# Fitting a minibinder to a cAMP receptor protein

The binder covers a mostly helical surface of a cAMP receptor protein from Planctomycetota, where nonpolar side chains lie among arginines, bordered by strands and a polar loop. The binder has 66 residues, with two helices joined by a loop. Every structure and binding outcome here is computed rather than measured.

Target sequence: MSQNDLIAKLKRGRFFSNMDPADLEEVAKICREVEIPQRTVIFEEYDRAKEVYIILSGQVSLAICEPKQSCRQIAIVGEGELVGWSALLGRTRLSDTASTLTPVKALVFEGNELSKFCTDHPTFGFEFMRRAASALALRLSGTRLQLLEMCGSRLPLSGDQIESD

Starting binder: SEEEKRRKARAFFRALIRILDDRERELQRRVADGDFEDLSDFEFDPDKMFAAIREEMIKHGLIDPN

The two are predicted to dock like this:
Amino acid sequence: MSQNDLIAKLKRGRFFSNMDPADLEEVAKICREVEIPQRTVIFEEYDRAKEVYIILSGQVSLAICEPKQSCRQIAIVGEGELVGWSALLGRTRLSDTASTLTPVKALVFEGNELSKFCTDHPTFGFEFMRRAASALALRLSGTRLQLLEMCGSRLPLSGDQIESD
Amino acid sequence: SEEEKRRKARAFFRALIRILDDRERELQRRVADGDFEDLSDFEFDPDKMFAAIREEMIKHGLIDPN
Repeated sequence: MSQNDLIAKLKRGRFFSNMDPADLEEVAKICREVEIPQRTVIFEEYDRAKEVYIILSGQVSLAICEPKQSCRQIAIVGEGELVGWSALLGRTRLSDTASTLTPVKALVFEGNELSKFCTDHPTFGFEFMRRAASALALRLSGTRLQLLEMCGSRLPLSGDQIESD
Repeated sequence: SEEEKRRKARAFFRALIRILDDRERELQRRVADGDFEDLSDFEFDPDKMFAAIREEMIKHGLIDPN
């Protein structure tokens, strides 16, 4: 894949839109695109956290698998969401199992390289972390709604629990 | 110095990532335990959190005000 094609994909995503073109050129050098077939395990609970994935298309199941029982799905994540982001900490283990529900296209970063990039480029790093936090906040809200639906009760999602400007 | 700025930026980003990671792990533990009653404790306002962090980073010269 050409560098220009990768930069174009970065610009279209929520995480890198409207960022400094020079930063985008540099971050693309530590990025690769992957295509993952459906029903494929991306990583497992307790694996070393090495890579961060930003989903471009498709759906990923996050699950916790208990002994003697099938995995319990805790979230379904899609376009514009991060998985495996604990890899940005380094020297940590994953707390869930991620597997594809559909074919998935994703951008992949080695966690140590992306963390270092954010440190070396603090304006980029701040904005990236802000966008990652926003995606996580939406995921936590979506998980609450999904769990309420599983309990046979549908309540309107209230914005009064999530303050925003 | 450049070394000091890099060290401070690293500390800021590491603290941010740990906070978010801790919240996600705790949510996952509650879901795994079947505790679905009140998950609002794990929701947060990223704009408020990052406004405070932005001000601190500007104060230390790590990012520009604009």

Each mutant is made from, and compared with, the parent sequence, meaning the best design so far. Replacements are always in the binder, and the residues they touch are the target's.

## 1. L20A and F50M

Q: Leu20 in helix 1 touches target Trp85, Ala133 and Leu136; Phe50 in helix 2 touches Phe126, Met129, Arg130 and Ala133. Is binding tighter, looser or the same with L20A and F50M?

A: Much looser, by prediction. No reliable pose emerges. Both replacements plausibly leave nonpolar surface uncovered, though their effects cannot be separated.

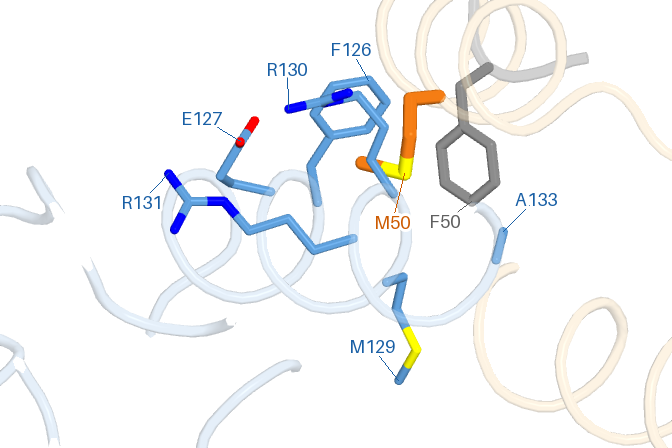
F50M laid onto the parent pose near target Phe126 and Met129, with the old side chain gray, the new orange and target residues blue. Only one of the repeated predictions is pictured each time, with dashes for its possible hydrogen bonds; some don't hold up in repeat predictions, and the text doesn't count them.

## 2. R10K and P46A

Q: Arg10 in helix 1 grazes target Thr119, and Pro46 in helix 2 rests on Ala133, Ser134 and Ala137. How do R10K and P46A change affinity?

A: They probably raise it, in the model, and both are carried forward. Lys10 settles against Thr119, while Ala46 keeps Ala133 and Ser134. The binder's loop gains contacts with target Ser141 and Leu157, suggesting better seating, which either replacement could cause.

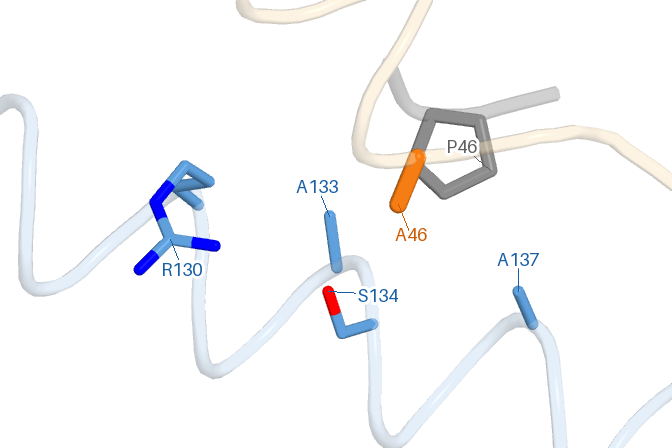
P46A beside target Ala133, Ser134 and Ala137.

## 3. D35W and I63S

Q: Asp35 in the connecting loop has no steady partner, and Ile63 in the tail touches target Pro122. Do D35W and I63S leave binding intact?

A: No, they severely impair predicted binding. The mutant cannot be placed confidently. Serine may give up useful nonpolar packing, or bulky tryptophan may disturb the loop.

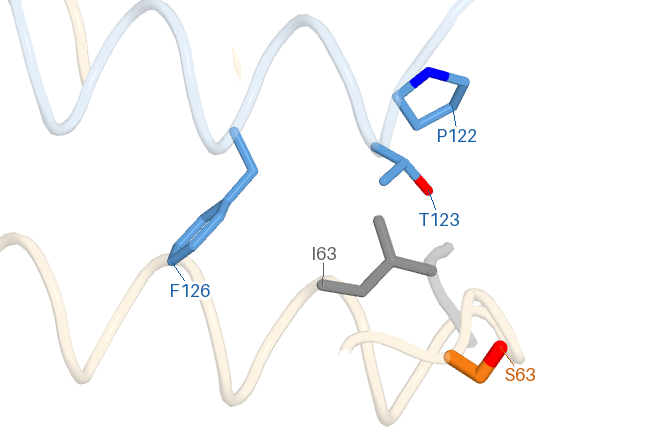
I63S laid onto the parent pose near target Pro122, Thr123 and Phe126.

## 4. L16F and E43K

Q: Leu16 in helix 1 touches target Met129; loop residue Glu43 touches Ser141 and forms a salt bridge with Arg144. Give a verdict on L16F with E43K: tighter, looser or the same?

A: Looser, as modelled. Phe16 adds Ala133, but Lys43 finds no steady partner, and binder Phe13 and Ile17 lose some packing. Putting a positive charge near Arg144 is a likely contributor.

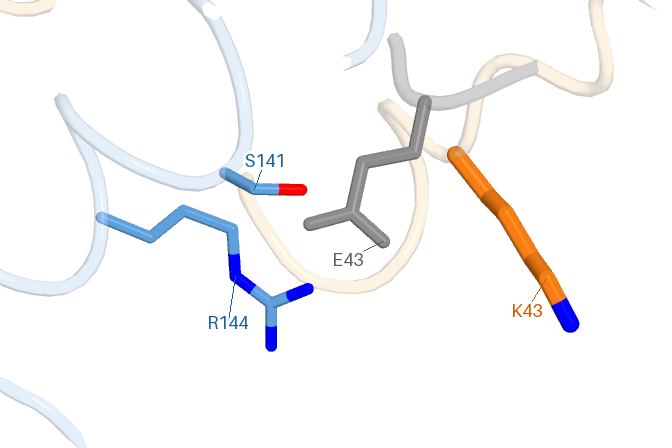
E43K beside target Ser141 and Arg144.

## 5. Q28F and D47A

Q: Gln28 in helix 1 touches target Ile64 and Ile74 and hydrogen-bonds to Asp96; Asp47 in helix 2 pairs with Arg130. How do Q28F and D47A change affinity?

A: They are predicted to lower it sharply, leaving no dependable pose. Phenylalanine cannot supply the hydrogen bond, nor alanine the salt bridge, and either loss might matter.

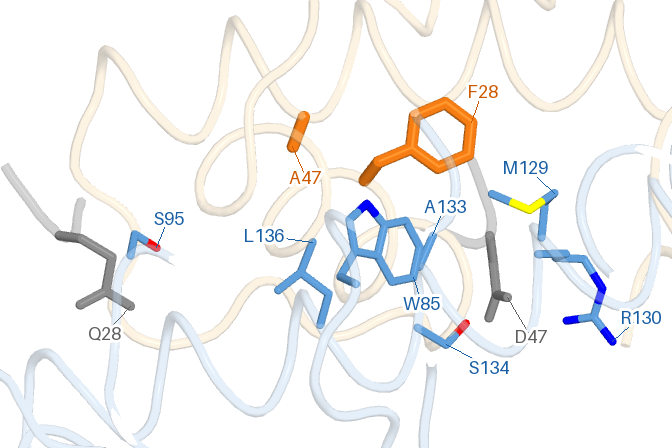
Q28F and D47A laid onto the parent pose, with target Trp85, Ser95 and Arg130.

## 6. F13W and I17A

Q: In helix 1, Phe13 lies against target Cys118, Thr119, Pro122, Gly125, Phe126 and Met129, and Ile17 against Leu88, Leu89 and Met129. Do F13W and I17A leave binding intact?

A: No, they impair modelled binding. The pose shifts, Trp13 reaches Leu88 and hydrogen-bonds to Ser115, and Ala17 keeps only Leu89. Enlarging one side chain apparently fails to make up for shrinking its neighbour.

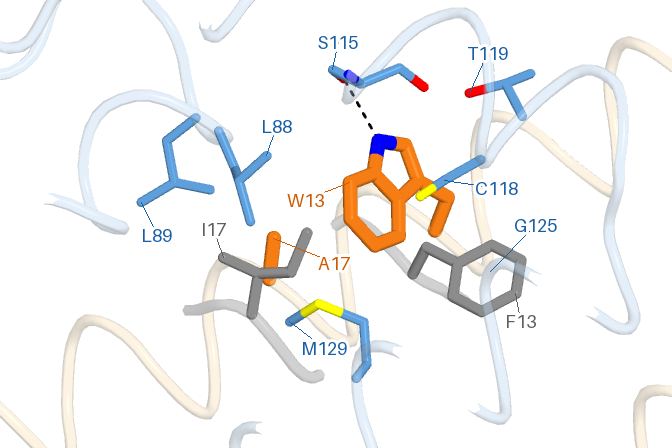
F13W and I17A among target Leu88, Leu89, Ser115 and Met129.

## 7. M57Y

Q: Met57 in helix 2 rests on target Phe126. Give a verdict on M57Y: tighter, looser or the same binding?

A: Tighter, by prediction, so M57Y joins the parent sequence. Tyr57 touches both Phe126 and Met129, while binder Phe13 trades target Pro122, Gly125 and Phe126 for Leu88 and Ser115. The tyrosine ring probably fills this nonpolar patch more fully.

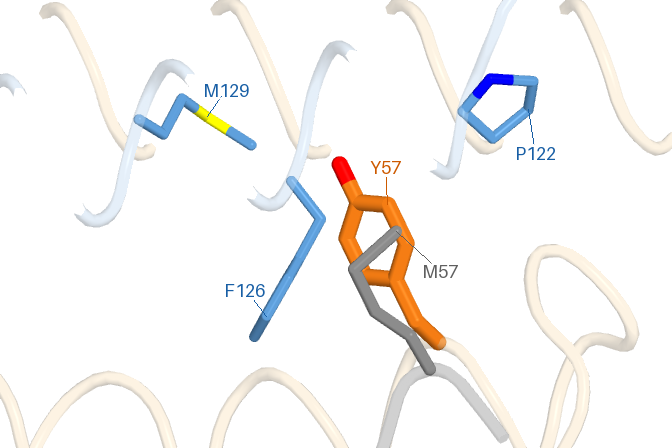
M57Y beside target Pro122, Phe126 and Met129.

## 8. I63Q

Q: Ile63 in the tail now touches target Thr123. How does I63Q change affinity?

A: It probably lowers it greatly, and the model finds no trustworthy pose. So modest a contact hardly explains this. Isoleucine may also support the binder's own fold in a way polar glutamine cannot.

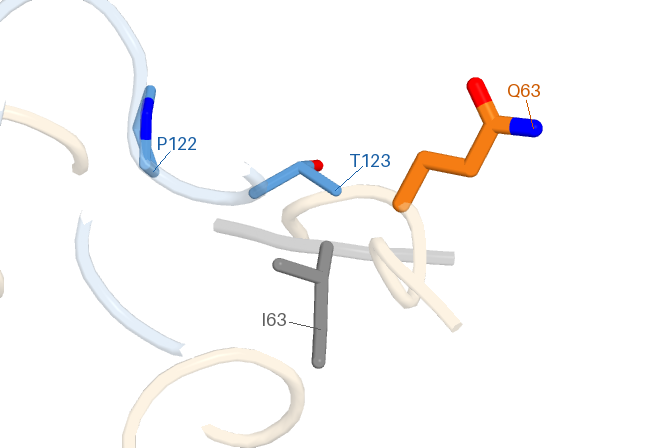
I63Q laid onto the parent pose near target Pro122 and Thr123.

## 9. L20Y and E43D

Q: Leu20 in helix 1 sits among target Trp85, Ala133 and Leu136, and loop residue Glu43 pairs with Arg144. Do L20Y and E43D leave binding intact?

A: No, computed binding suffers badly, and the binder's placement is uncertain. Tyrosine may be too large or polar for leucine's niche, while aspartate keeps the charge but may lack the reach.

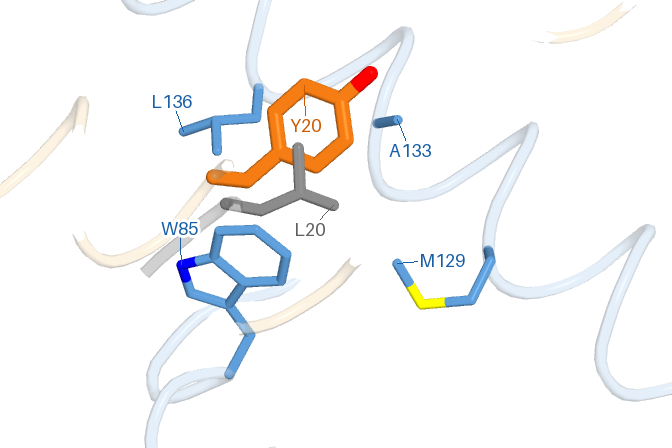
L20Y among target Trp85, Met129, Ala133 and Leu136.

## 10. E43W

Q: Loop residue Glu43 forms a salt bridge with target Arg144. Is binding tighter, looser or the same with E43W?

A: Looser, in the prediction. Trp43 lies against Ser141 and Arg144, but that packing seems a poor exchange for a negative charge beside the arginine.

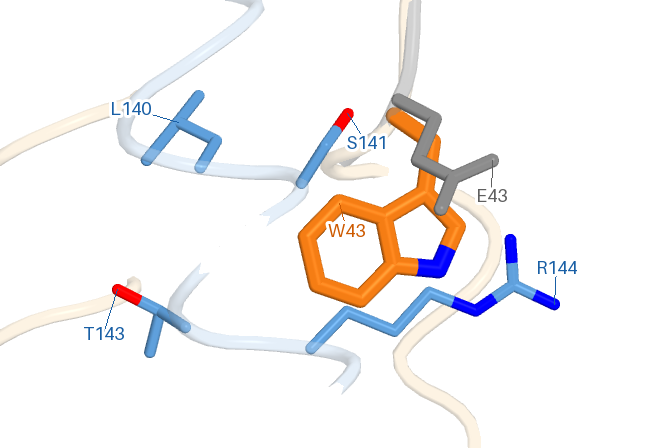
E43W near target Leu140, Ser141 and Arg144.

## 11. R25D and I63V

Q: Arg25 in helix 1 touches target Ser95 and hydrogen-bonds to Ser86 and the Arg93 backbone; Ile63 in the tail touches Thr123. How do R25D and I63V change affinity?

A: They are expected to lower it steeply. Asp25 only hydrogen-bonds to Ser95, and Val63 still touches Thr123. Target Asp96 may repel the added negative charge, although the smaller valine could also contribute.

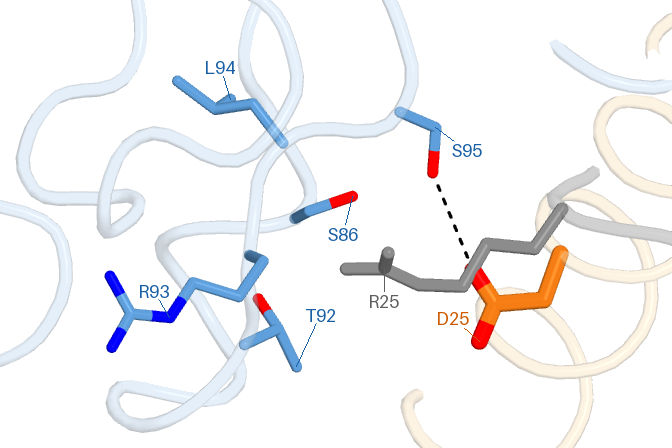
R25D beside target Ser86, Arg93 and Ser95.

## 12. R25Q

Q: Binder Arg25 has the same target partners, Ser86, Arg93 and Ser95. Does R25Q leave binding intact?

A: Yes, predicted binding is essentially untouched, and the parent sequence stays. Gln25 keeps the Ser95 contact without the hydrogen bonds. Those bonds therefore look dispensable, which points to aspartate itself or I63V in the previous mutant.

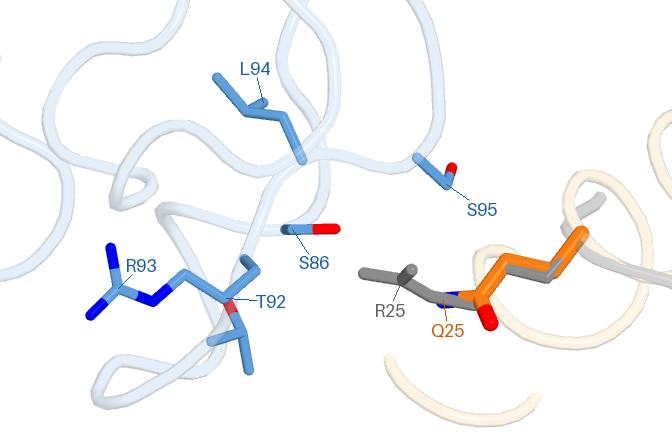
R25Q beside target Ser86, Arg93 and Ser95.

## 13. R54K and Y57F

Q: In helix 2, Arg54 touches target Phe126, and Tyr57 touches Phe126 and Met129. Give a verdict on R54K with Y57F: tighter, looser or the same?

A: Looser, as computed. Both keep Phe126, but Phe57 loses Met129, and binder Phe13 returns from target Leu88 and Ser115 to Gly125 and Phe126. This largely undoes the rearrangement seen with M57Y, hinting that the hydroxyl matters, though R54K may share responsibility.

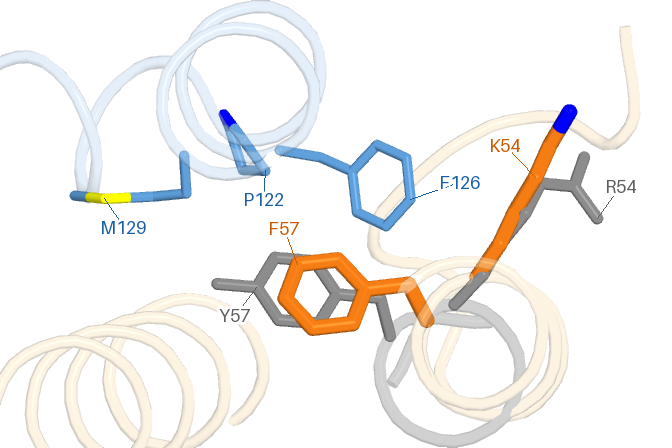
Y57F and R54K near target Pro122, Phe126 and Met129.

## 14. G34E and F36N

Q: In the connecting loop, Gly34 brushes target Arg72, and Phe36 covers Leu147 and Cys151. How do G34E and F36N change affinity?

A: They probably lower it, in the model. Glu34 forms a salt bridge with Arg72, Asn36 loses Leu147, and the pose shifts, bringing in target Ile162. Losing the aromatic ring or glycine's flexibility may outweigh the new contacts.

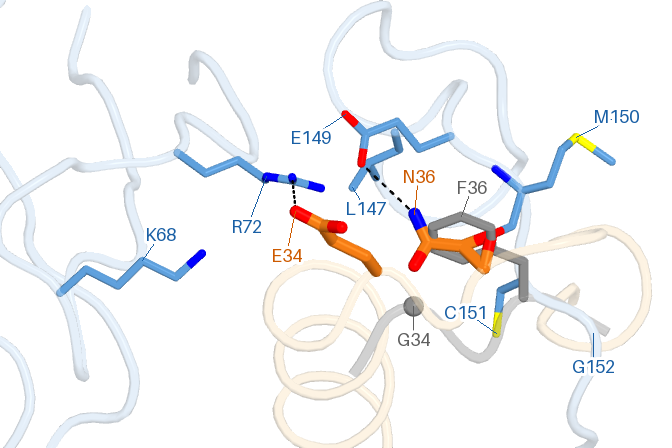
F36N and G34E near target Arg72, Leu147 and Cys151.

## 15. F44W and Y57I

Q: Loop residue Phe44 lies on target Ala133, Leu136, Ala137 and Leu140, and Tyr57 in helix 2 on Phe126 and Met129. Do F44W and Y57I leave binding intact?

A: No, they heavily impair predicted binding, and no convincing pose remains. Tryptophan may crowd the target helix, or branched isoleucine may fall short of the space tyrosine fills.

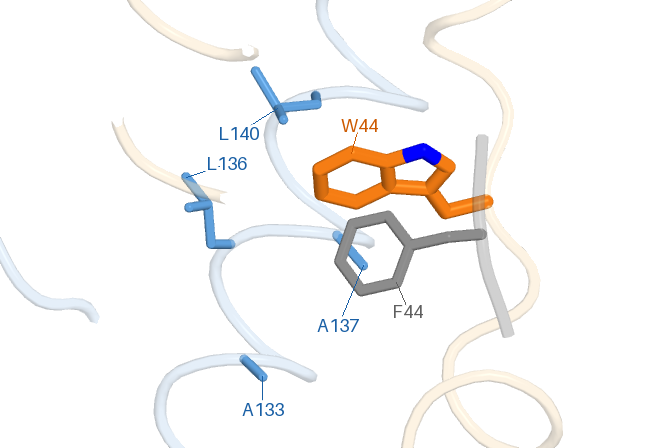
F44W against target Ala133, Leu136, Ala137 and Leu140.

## 16. L27F and S40E

Q: Leu27 in helix 1 touches target Leu140, and loop residue Ser40 just reaches Arg144. Is binding tighter, looser or the same with L27F and S40E?

A: Tighter, as modelled, and both enter the parent sequence. Phe27 spans Leu140 and Thr143, while Glu40 lies against Arg144 without a salt bridge. Broader packing, extra negative charge near the arginine, or both may help.

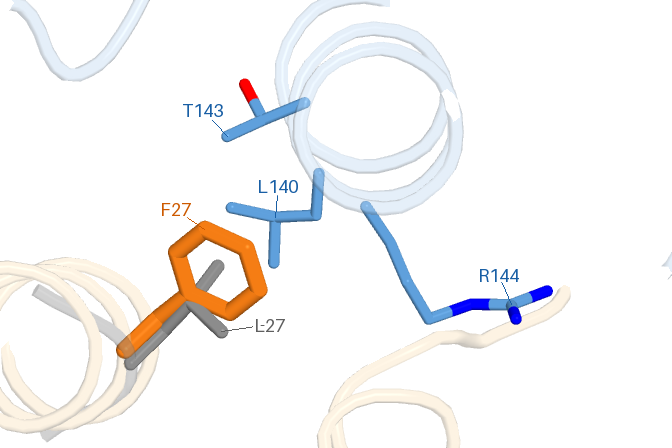
L27F beside target Leu140, Thr143 and Arg144.

## 17. I17A and E24K

Q: In helix 1, Ile17 touches target Trp85, Leu88, Leu89 and Met129. Binder Glu24 sits near target Asp96, touches Leu136, hydrogen-bonds to Trp85 and pairs with Arg139. How do I17A and E24K change affinity?

A: They are predicted to lower it greatly. Ala17 has only a backbone hydrogen bond to Trp85. Lys24 keeps Leu136 and bonds to Ser95, but loses Trp85 and Arg139. Lost packing and the broken salt bridge probably outweigh any relief of repulsion from Asp96.

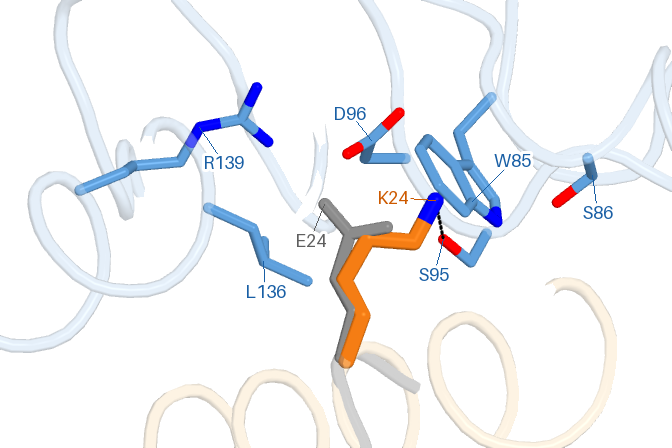
E24K among target Trp85, Ser95, Asp96 and Arg139.

## 18. E43Q

Q: Loop residue Glu43 touches target Ser141 and pairs with Arg144. Does E43Q leave binding intact?

A: Yes, computed binding is about the same, and the parent sequence stays. Gln43 only skims both residues, but binder Glu40 takes over the salt bridge. That backup, absent from the earlier mutants at position 43, may explain the tolerance.

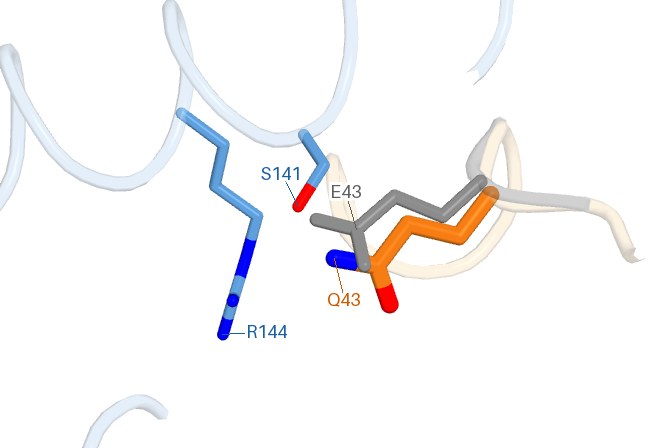
E43Q beside target Ser141 and Arg144.

## What this target wants

The best design carries R10K, L27F, S40E, P46A and M57Y, and is predicted to bind far better than the start.

Final binder: SEEEKRRKAKAFFRALIRILDDREREFQRRVADGDFEDLEDFEFDADKMFAAIREEYIKHGLIDPN

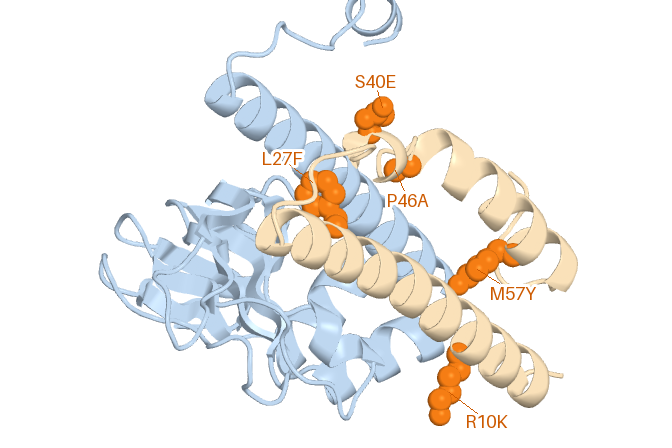
The final complex, with the target pale blue, the binder pale orange and side chains that differ from the start as orange spheres.

The predictions favor a closely fitted nonpolar core. Binder Phe13, Ile17 and Leu20 cover the patch around target Trp85, Leu88 and Met129, while binder Phe44, Phe50 and Tyr57 follow the target helix from Phe126 to Ala137. Tyrosine at 57 is the only gain isolated by a single replacement; Lys10 with Ala46, and Phe27 with Glu40, are supported as pairs. At the edges, the predictions favor keeping binder Phe36 and Ile63.

They also favor acidic side chains facing the target's arginines: binder Glu24 for Arg139, Asp47 for Arg130, and a glutamate at 43 or 40 for Arg144. Binder Gln28 supplies hydrogen bonds to the target's polar loop, and position 25 accepts arginine or glutamine.

The clearest replacements to avoid are glutamine at 63 and, without a backup acid, tryptophan at 43. Paired mutants argue less directly against shrinking or enlarging core residues 13, 17, 20, 44 and 50, and against reversing the charge at binder positions 24, 25 or 43.